# An antibody against a bifidobacterial YafQ toxin

The target is a YafQ family toxin from a type II toxin-antitoxin system in an unclassified Bifidobacterium. The site spans its N-terminus, the first strand and the neighboring helices, with hydrophobic side chains bordered by charged ones.

Target sequence: MYELSFSKEFLRDAKKLKKKHYDMGKLYEVFHVLERGDAETLRRKYRDHQLKGDLKAYRELHVEADWLLIYRVEENILLITLMRTGSHDQLLR

Starting antibody Fv: VH: EVQLVESGGGLIQPGGSLRLSCAASGLTLSNNNMSWVRQAPGKGLEWVSVLIKEGLSNYAGSVKGRFTISRDNSKNTLYLQMNSLRAEDTAVYYCARVKQRRGMDVWGQGTTVTVSS VL: DIQMTQSPSSLSASVGDRVTITCRASQSIGNGLNWYQQKPGKAPKLLIYAASSLQSGVPSRFSGSGSGTDFTLTISSLQPEDFATYYCQQDASIFSTTFGPGTKVDIK

The predicted pose of the binder on its target:
Amino acid sequence: MYELSFSKEFLRDAKKLKKKHYDMGKLYEVFHVLERGDAETLRRKYRDHQLKGDLKAYRELHVEADWLLIYRVEENILLITLMRTGSHDQLLR
Amino acid sequence: EVQLVESGGGLIQPGGSLRLSCAASGLTLSNNNMSWVRQAPGKGLEWVSVLIKEGLSNYAGSVKGRFTISRDNSKNTLYLQMNSLRAEDTAVYYCARVKQRRGMDVWGQGTTVTVSS
Amino acid sequence: DIQMTQSPSSLSASVGDRVTITCRASQSIGNGLNWYQQKPGKAPKLLIYAASSLQSGVPSRFSGSGSGTDFTLTISSLQPEDFATYYCQQDASIFSTTFGPGTKVDIK
């Protein structure tokens, strides 16, 4: 089981999505899958993948079509840090 | 000593609104995960909502869109704003401290909400 | 959503009896299962967390076992103060939890 940590930036992102009436329950489903370390579900359902280049320390998944979640894994301490979430346009800023 | 005290219950007509309070002492709400749990007369326990220390919240499907959990850290008080109340919301409402994977280890004594014409 | 069931819904027992209550989840919850005791007019009290860990201040006659989908609360020798309703609760995720419907333990 992984522990989840929430960056300040992630928490700001999440508040914006809530104000825009996103279904936060879908995000919390992803949290549960991340905590279990269920790599098959992450890959198959959420299209989870490692980012490239300067961002290769991070992973990205899709909560749904234009809803991204960016996170980092520290396997040695079983810690997942949630970094950013939102649409492509919101996160490209 | 850790203590949670709920208040704000009462009799309200269907469609009405009510705000419950949970005053905490012996713990700091900004450092703790908190939950509301209700119990209809003669029935079992039903989880209503959670607010984690980081500020994220979630709700049971039966109350989503009608209820809002919040806190005021300066007053060390948790709230449950209940809108569009229905007869099936009639229950004793408890607040509780939640320790992740370790259960709800501190409970208040509850406050009663009755939704009736 | 994870559905929780308990068995039996009620039972009658005598002081000194060994009592066993079961709880089942509709999907695996690992060891994310807690047990609570509730007496009439009182708030619930946490007994067991993480399926088998005894909460501080709870008598050792209470024990929990199981993992995955099937869980058991055992009272090794029922005492007069143990007549109450017992609830299981899944908490595999802090953002979504479900209580079982309860098991009432009555005096025979």

All complexes described here are computer models, and the binding outcomes are predictions drawn from them, not measurements. Residues are numbered sequentially along each chain. Antibody residues are labeled heavy or light, and the others belong to the toxin.

At the start, heavy Ile52, Glu54, Leu56 and Asn58 in CDR-H2, together with light Phe95 in CDR-L3, cover a patch formed by Phe6, Leu11, Tyr28 and Phe31. Heavy Ser57 reaches Lys18, while heavy Gln100 and Arg101 in CDR-H3 meet Glu35. Each variant is compared with its parent, the best design up to that point.

## The N-terminus and the rim of the site

Heavy Arg101Tyr is predicted to weaken binding. The arginine packs against Met1, hydrogen bonds to the Tyr2 backbone and forms a salt bridge with Glu35. Tyrosine keeps the Met1 contact and hydrogen bonds to Glu35, but lacks the charge and the link to Tyr2, which probably explains the decline. Heavy Leu56 also loses contact with Phe31.

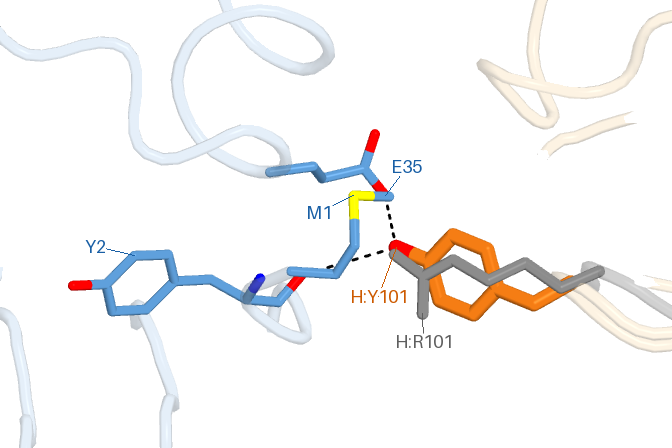
Heavy Arg101Tyr beside Met1, Tyr2 and Glu35, with the old side chain in gray, the new one in orange and toxin residues in blue. Dashes in these pictures mark polar contacts in a single prediction; the text goes by what most predictions agree on, which may be fewer bonds.

With light Gly32Ala, predicted binding is essentially unchanged. Neither residue makes lasting contact with the toxin from this CDR-L1 position, so the added methyl group seems to matter little. The parent stays.

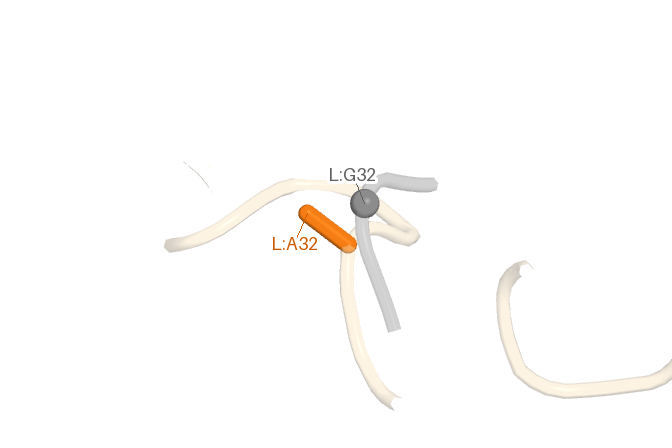
Light Gly32Ala, with no toxin residue near enough to draw.

Heavy Asn58Phe sharply decreases predicted affinity. The asparagine rests against Tyr28, and with phenylalanine the antibody can no longer be placed reliably on the toxin. Aromatic rings often pair well, but this spot may suit a compact polar side chain better.

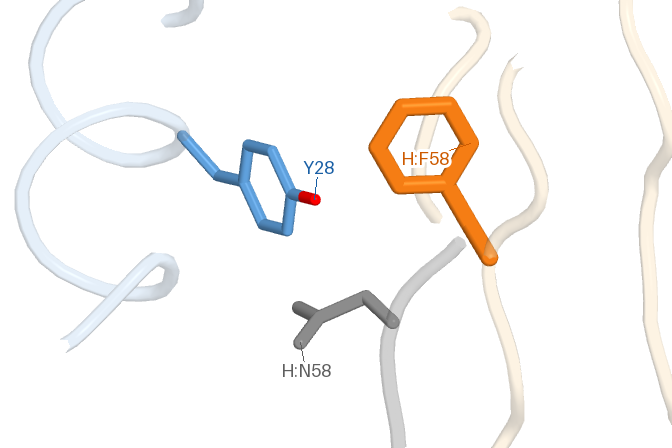
Heavy Asn58Phe next to Tyr28.

When light Ala92Val and light Ser93Ile are combined, predicted binding is much weaker. The original CDR-L3 residues only graze His32, and the variant yields no dependable complex. Two β-branched side chains might crowd or reshape the loop, though their effects cannot be separated.

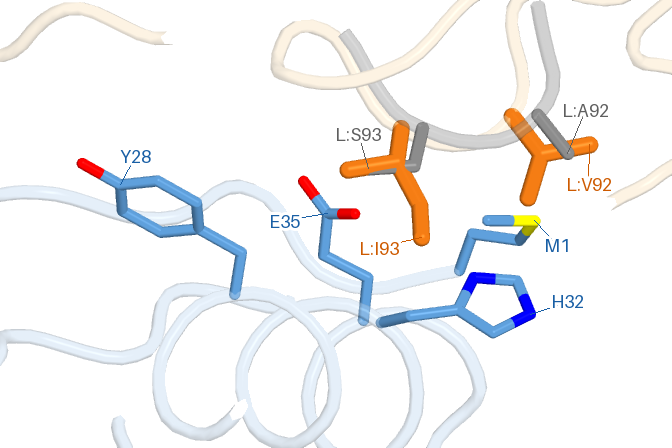
Light Ala92Val and Ser93Ile with Met1, Tyr28, His32 and Glu35.

## The hydrophobic patch around Phe6 and Phe31

For heavy Ile52Leu, predicted affinity decreases. Both isomers pack against Phe6, so the contact changes lie elsewhere. Light Ser93 gains a hydrogen bond to Glu35 and light Phe95 reaches Phe6, but heavy Leu56 leaves Phe31 and heavy Ser57 loses its hydrogen bond to Lys18. In this parent, the losses appear to outweigh the gains.

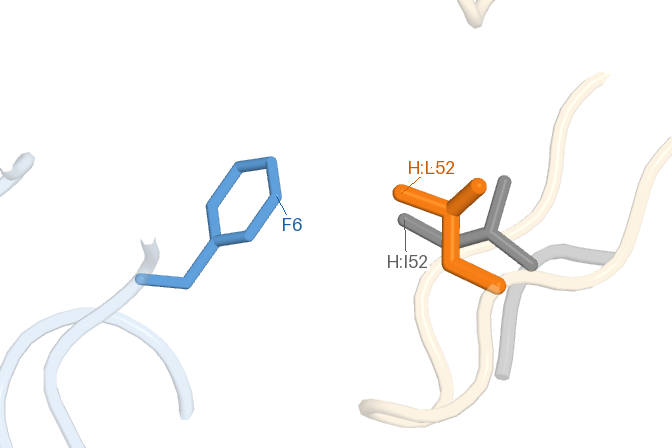
Heavy Ile52Leu against Phe6.

Heavy Glu54Trp is predicted to weaken binding greatly. Despite its charge, the glutamate packs against Phe6 and Leu11, presumably through its methylene groups. Tryptophan leaves the binding mode uncertain, so a hydrophobic neighborhood does not necessarily welcome a more hydrophobic residue.

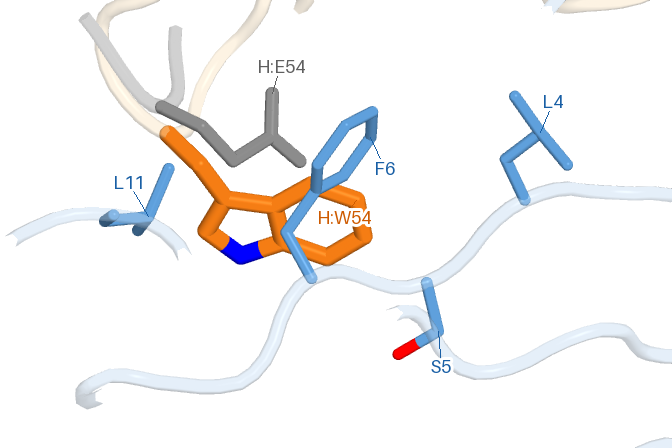
Heavy Glu54Trp among Leu4, Ser5, Phe6 and Leu11.

Combining heavy Arg101Glu, light Ser93Lys and light Phe95Gly leaves predicted binding greatly reduced, and no convincing complex emerges. A negative charge replaces the partner of Glu35, a long cation arrives near His32, and the ring that covered Tyr28 and Phe31 disappears. Any of these could contribute.

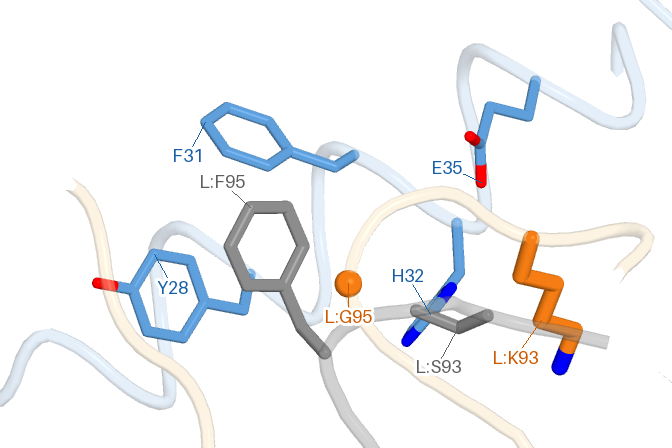
Light Ser93Lys and Phe95Gly near Tyr28, Phe31, His32 and Glu35.

Predicted affinity falls steeply with heavy Leu56Gly. The leucine spans Phe6, Leu11 and Phe31, and without it the model finds no reliable placement. Removing this side chain probably hollows out the center of the interface and may also loosen the loop.

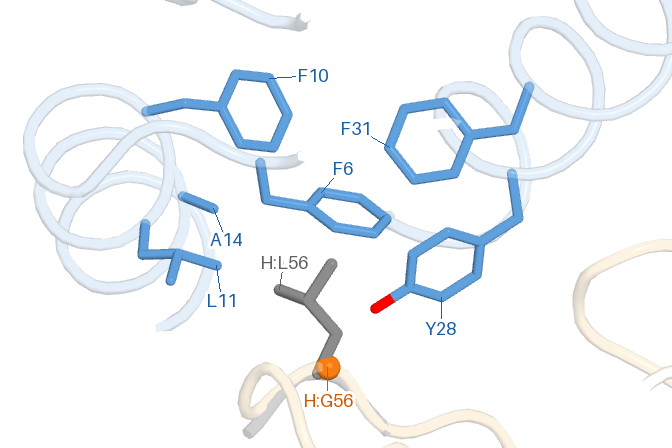
Heavy Leu56Gly, laid onto the parent's pose, with Phe6, Phe10, Leu11, Ala14, Tyr28 and Phe31.

Heavy Arg101Val together with light Phe95Ile gives far weaker predicted binding. Valine cannot reproduce the arginine's polar bonds to Tyr2 and Glu35, and isoleucine changes the shape presented to Tyr28 and Phe31. The complex is too uncertain to read new contacts from, and neither substitution can be singled out.

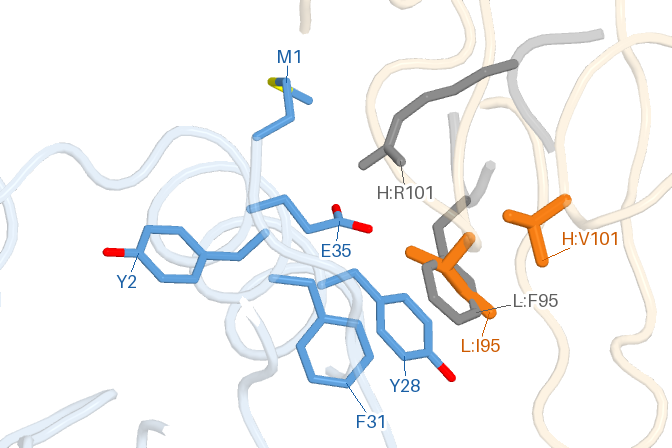
Light Phe95Ile and heavy Arg101Val with Met1, Tyr2, Tyr28, Phe31 and Glu35.

## Lys18 and the helix from Tyr28 to Arg36

Pairing heavy Ser57Asp with light Ile29Val increases predicted affinity. Aspartate turns the serine's hydrogen bond with Lys18 into a salt bridge and retains the backbone hydrogen bond to Tyr28. Light position 29 has no steady toxin contact before or after. The charge pair is the likelier cause, although it is not tested alone. Both substitutions enter the new parent.

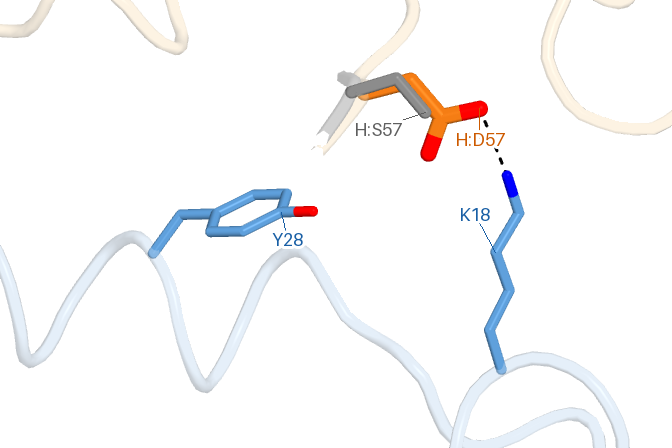
Heavy Ser57Asp with Lys18 and Tyr28.

With light Phe95Pro, predicted binding is reduced. Proline still touches Tyr28 and Phe31, as phenylalanine does, so the contacts do not explain the result. Its constrained backbone may suit CDR-L3 poorly.

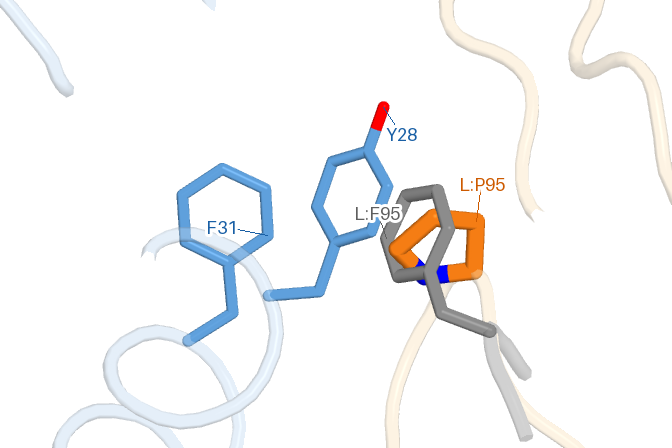
Light Phe95Pro against Tyr28 and Phe31.

Light Ser93Gln decreases predicted affinity. Glutamine packs against His32, which serine only brushes, and light Ile94 gains contacts with Phe6 and Glu35, including a backbone hydrogen bond to the latter. However, heavy Leu56 comes away from Tyr28 and Phe31. Extra contact at the edge seems a poor trade for packing at the center.

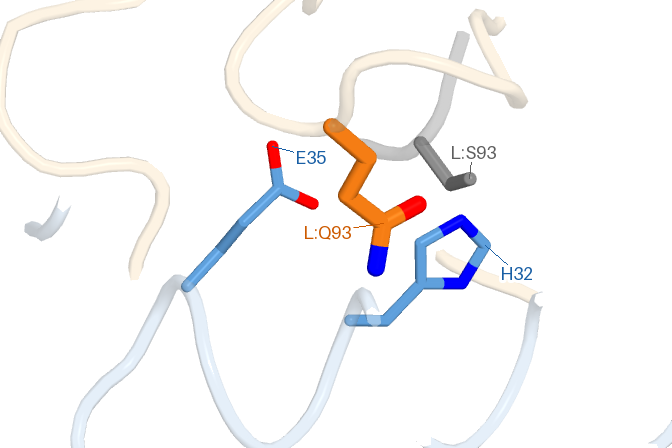
Light Ser93Gln near His32 and Glu35.

Light Gly30Tyr is predicted to strengthen binding. The glycine makes no sustained contact, whereas tyrosine reaches from CDR-L1 to pack against Arg36. An aromatic face is a good partner for arginine, and here it likely extends the interface at little cost. This variant becomes the parent.

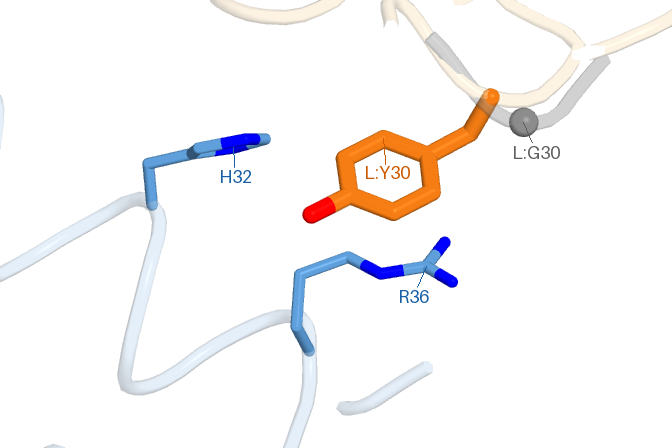
Light Gly30Tyr with His32 and Arg36.

With heavy Ile52Leu, light Gly32Ala and light Phe95Val together, predicted binding is improved. Leucine stays on Phe6, valine stays on Tyr28 and Phe31, and alanine remains clear of the toxin. The gains appear in CDR-L1: light Gln27 hydrogen bonds to Arg36, while light Tyr30 adds packing against Met1 and a hydrogen bond to the Arg36 backbone.

In the starting design, heavy Ile52Leu alone lowered predicted affinity and light Gly32Ala made no difference, so context seems to matter. Perhaps the smaller valine lets the light chain settle closer, but no single substitution can take the credit. All three are carried forward.

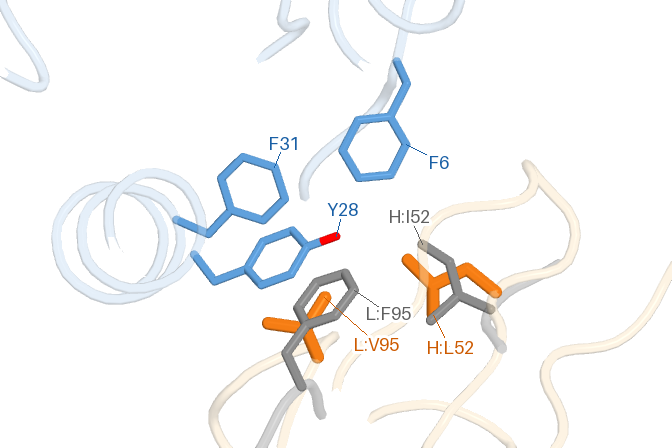
Light Phe95Val and heavy Ile52Leu with Phe6, Tyr28 and Phe31.

Predicted binding stays about the same with light Ser28Arg. Neither serine nor arginine engages the toxin consistently, so the new charge apparently finds no partner. The substitution is not kept.

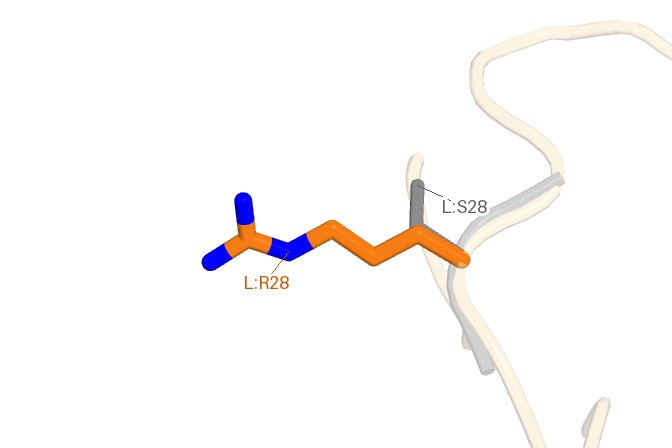
Light Ser28Arg, with no toxin residue within drawing range.

## Where the heavy loops meet the toxin

Heavy Leu52Met plus heavy Asn58Ile is predicted to weaken binding substantially. The new residues still pack against Phe6 and Tyr28, respectively, and light Ser93 gains a hydrogen bond to Glu35. Yet heavy Leu56 again loses Phe31, suggesting that the pair disturbs how CDR-H2 sits on the patch.

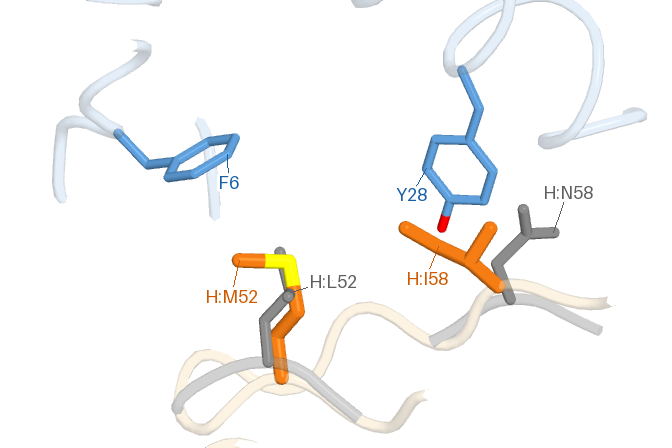
Heavy Leu52Met and Asn58Ile beside Phe6 and Tyr28.

A variant carrying heavy Glu54Leu, Asn58Tyr and Arg101His shows a large decrease in predicted affinity. It alters the residues that meet Phe6 and Leu11, Tyr28, and the N-terminus and Glu35, and produces no trustworthy complex. The cause cannot be assigned, though other replacements at each position have also fared poorly.

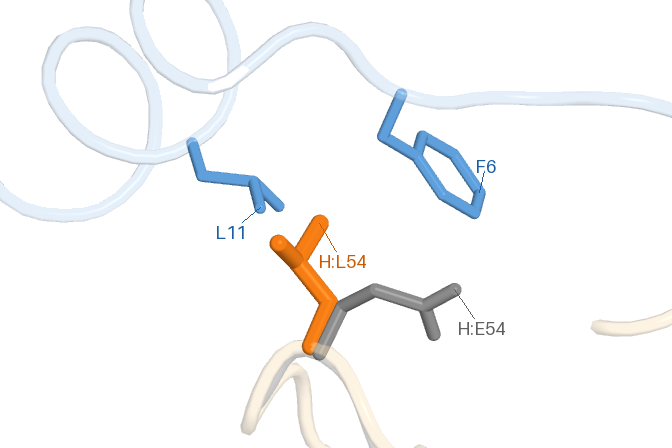
Heavy Glu54Leu, laid onto the parent's pose, with Phe6 and Leu11.

For heavy Arg101His with light Val95Met, predicted binding is weaker. Histidine keeps the Met1 contact but loses the Tyr2 hydrogen bond and Glu35 salt bridge, plausibly because it is shorter and mostly uncharged. Methionine still covers Tyr28 and Phe31. Light Ser93 gains packing against His32, but light Gln27 loses Arg36, light Ala92 loses Met1 and light Ile94 loses Phe6. Either substitution could contribute.

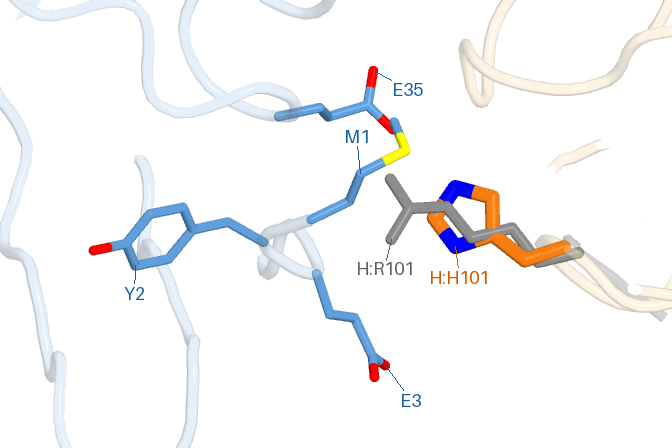
Heavy Arg101His with Met1, Tyr2, Glu3 and Glu35.

## What this toxin asks of a binder

The best design carries heavy Ile52Leu and Ser57Asp with light Ile29Val, Gly30Tyr, Gly32Ala and Phe95Val. Its complex is modeled with confidence, and its predicted binding is far stronger than that of the starting antibody.

Final sequence: VH: EVQLVESGGGLIQPGGSLRLSCAASGLTLSNNNMSWVRQAPGKGLEWVSVLLKEGLDNYAGSVKGRFTISRDNSKNTLYLQMNSLRAEDTAVYYCARVKQRRGMDVWGQGTTVTVSS VL: DIQMTQSPSSLSASVGDRVTITCRASQSVYNALNWYQQKPGKAPKLLIYAASSLQSGVPSRFSGSGSGTDFTLTISSLQPEDFATYYCQQDASIVSTTFGPGTKVDIK

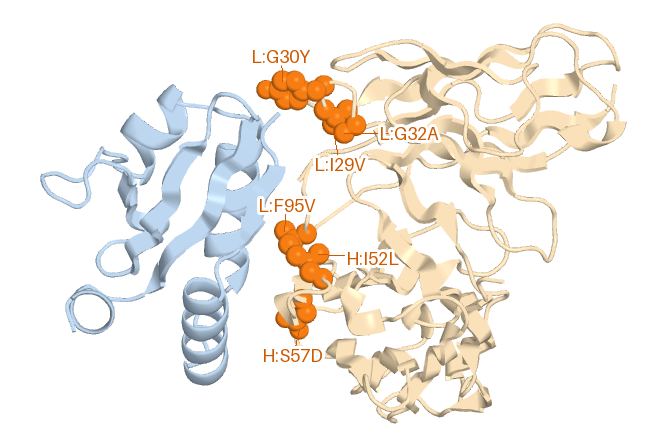
The whole final complex, with the toxin in pale blue, the antibody in pale orange and side chains that differ from the start as orange spheres.

The predictions favor a closely fitted hydrophobic center. Heavy Leu56 covers Phe6, Leu11 and Phe31, and every variant seen to lose its Phe31 contact has weaker predicted binding. Leucine at heavy 52 and valine at light 95 suit this center in combination. Heavy Glu54 and Asn58 are best left polar, as no variant with a hydrophobic or aromatic replacement does well.

Around that center, the models favor complementary charges: aspartate at heavy 57 for Lys18, and arginine at heavy 101 for Glu35 and the Tyr2 backbone, with heavy Gln100 also bonding to Glu35. An aromatic residue at light 30 extends the interface to Arg36 and Met1, joined by light Gln27 on Arg36, while light Ile94 meets Phe6 and Glu35.

The predictions argue against removing the heavy Leu56 side chain, replacing heavy Arg101, placing proline at light 95, or enlarging light Ala92 and Ser93. New contacts at the rim seem worthwhile only when the central packing survives.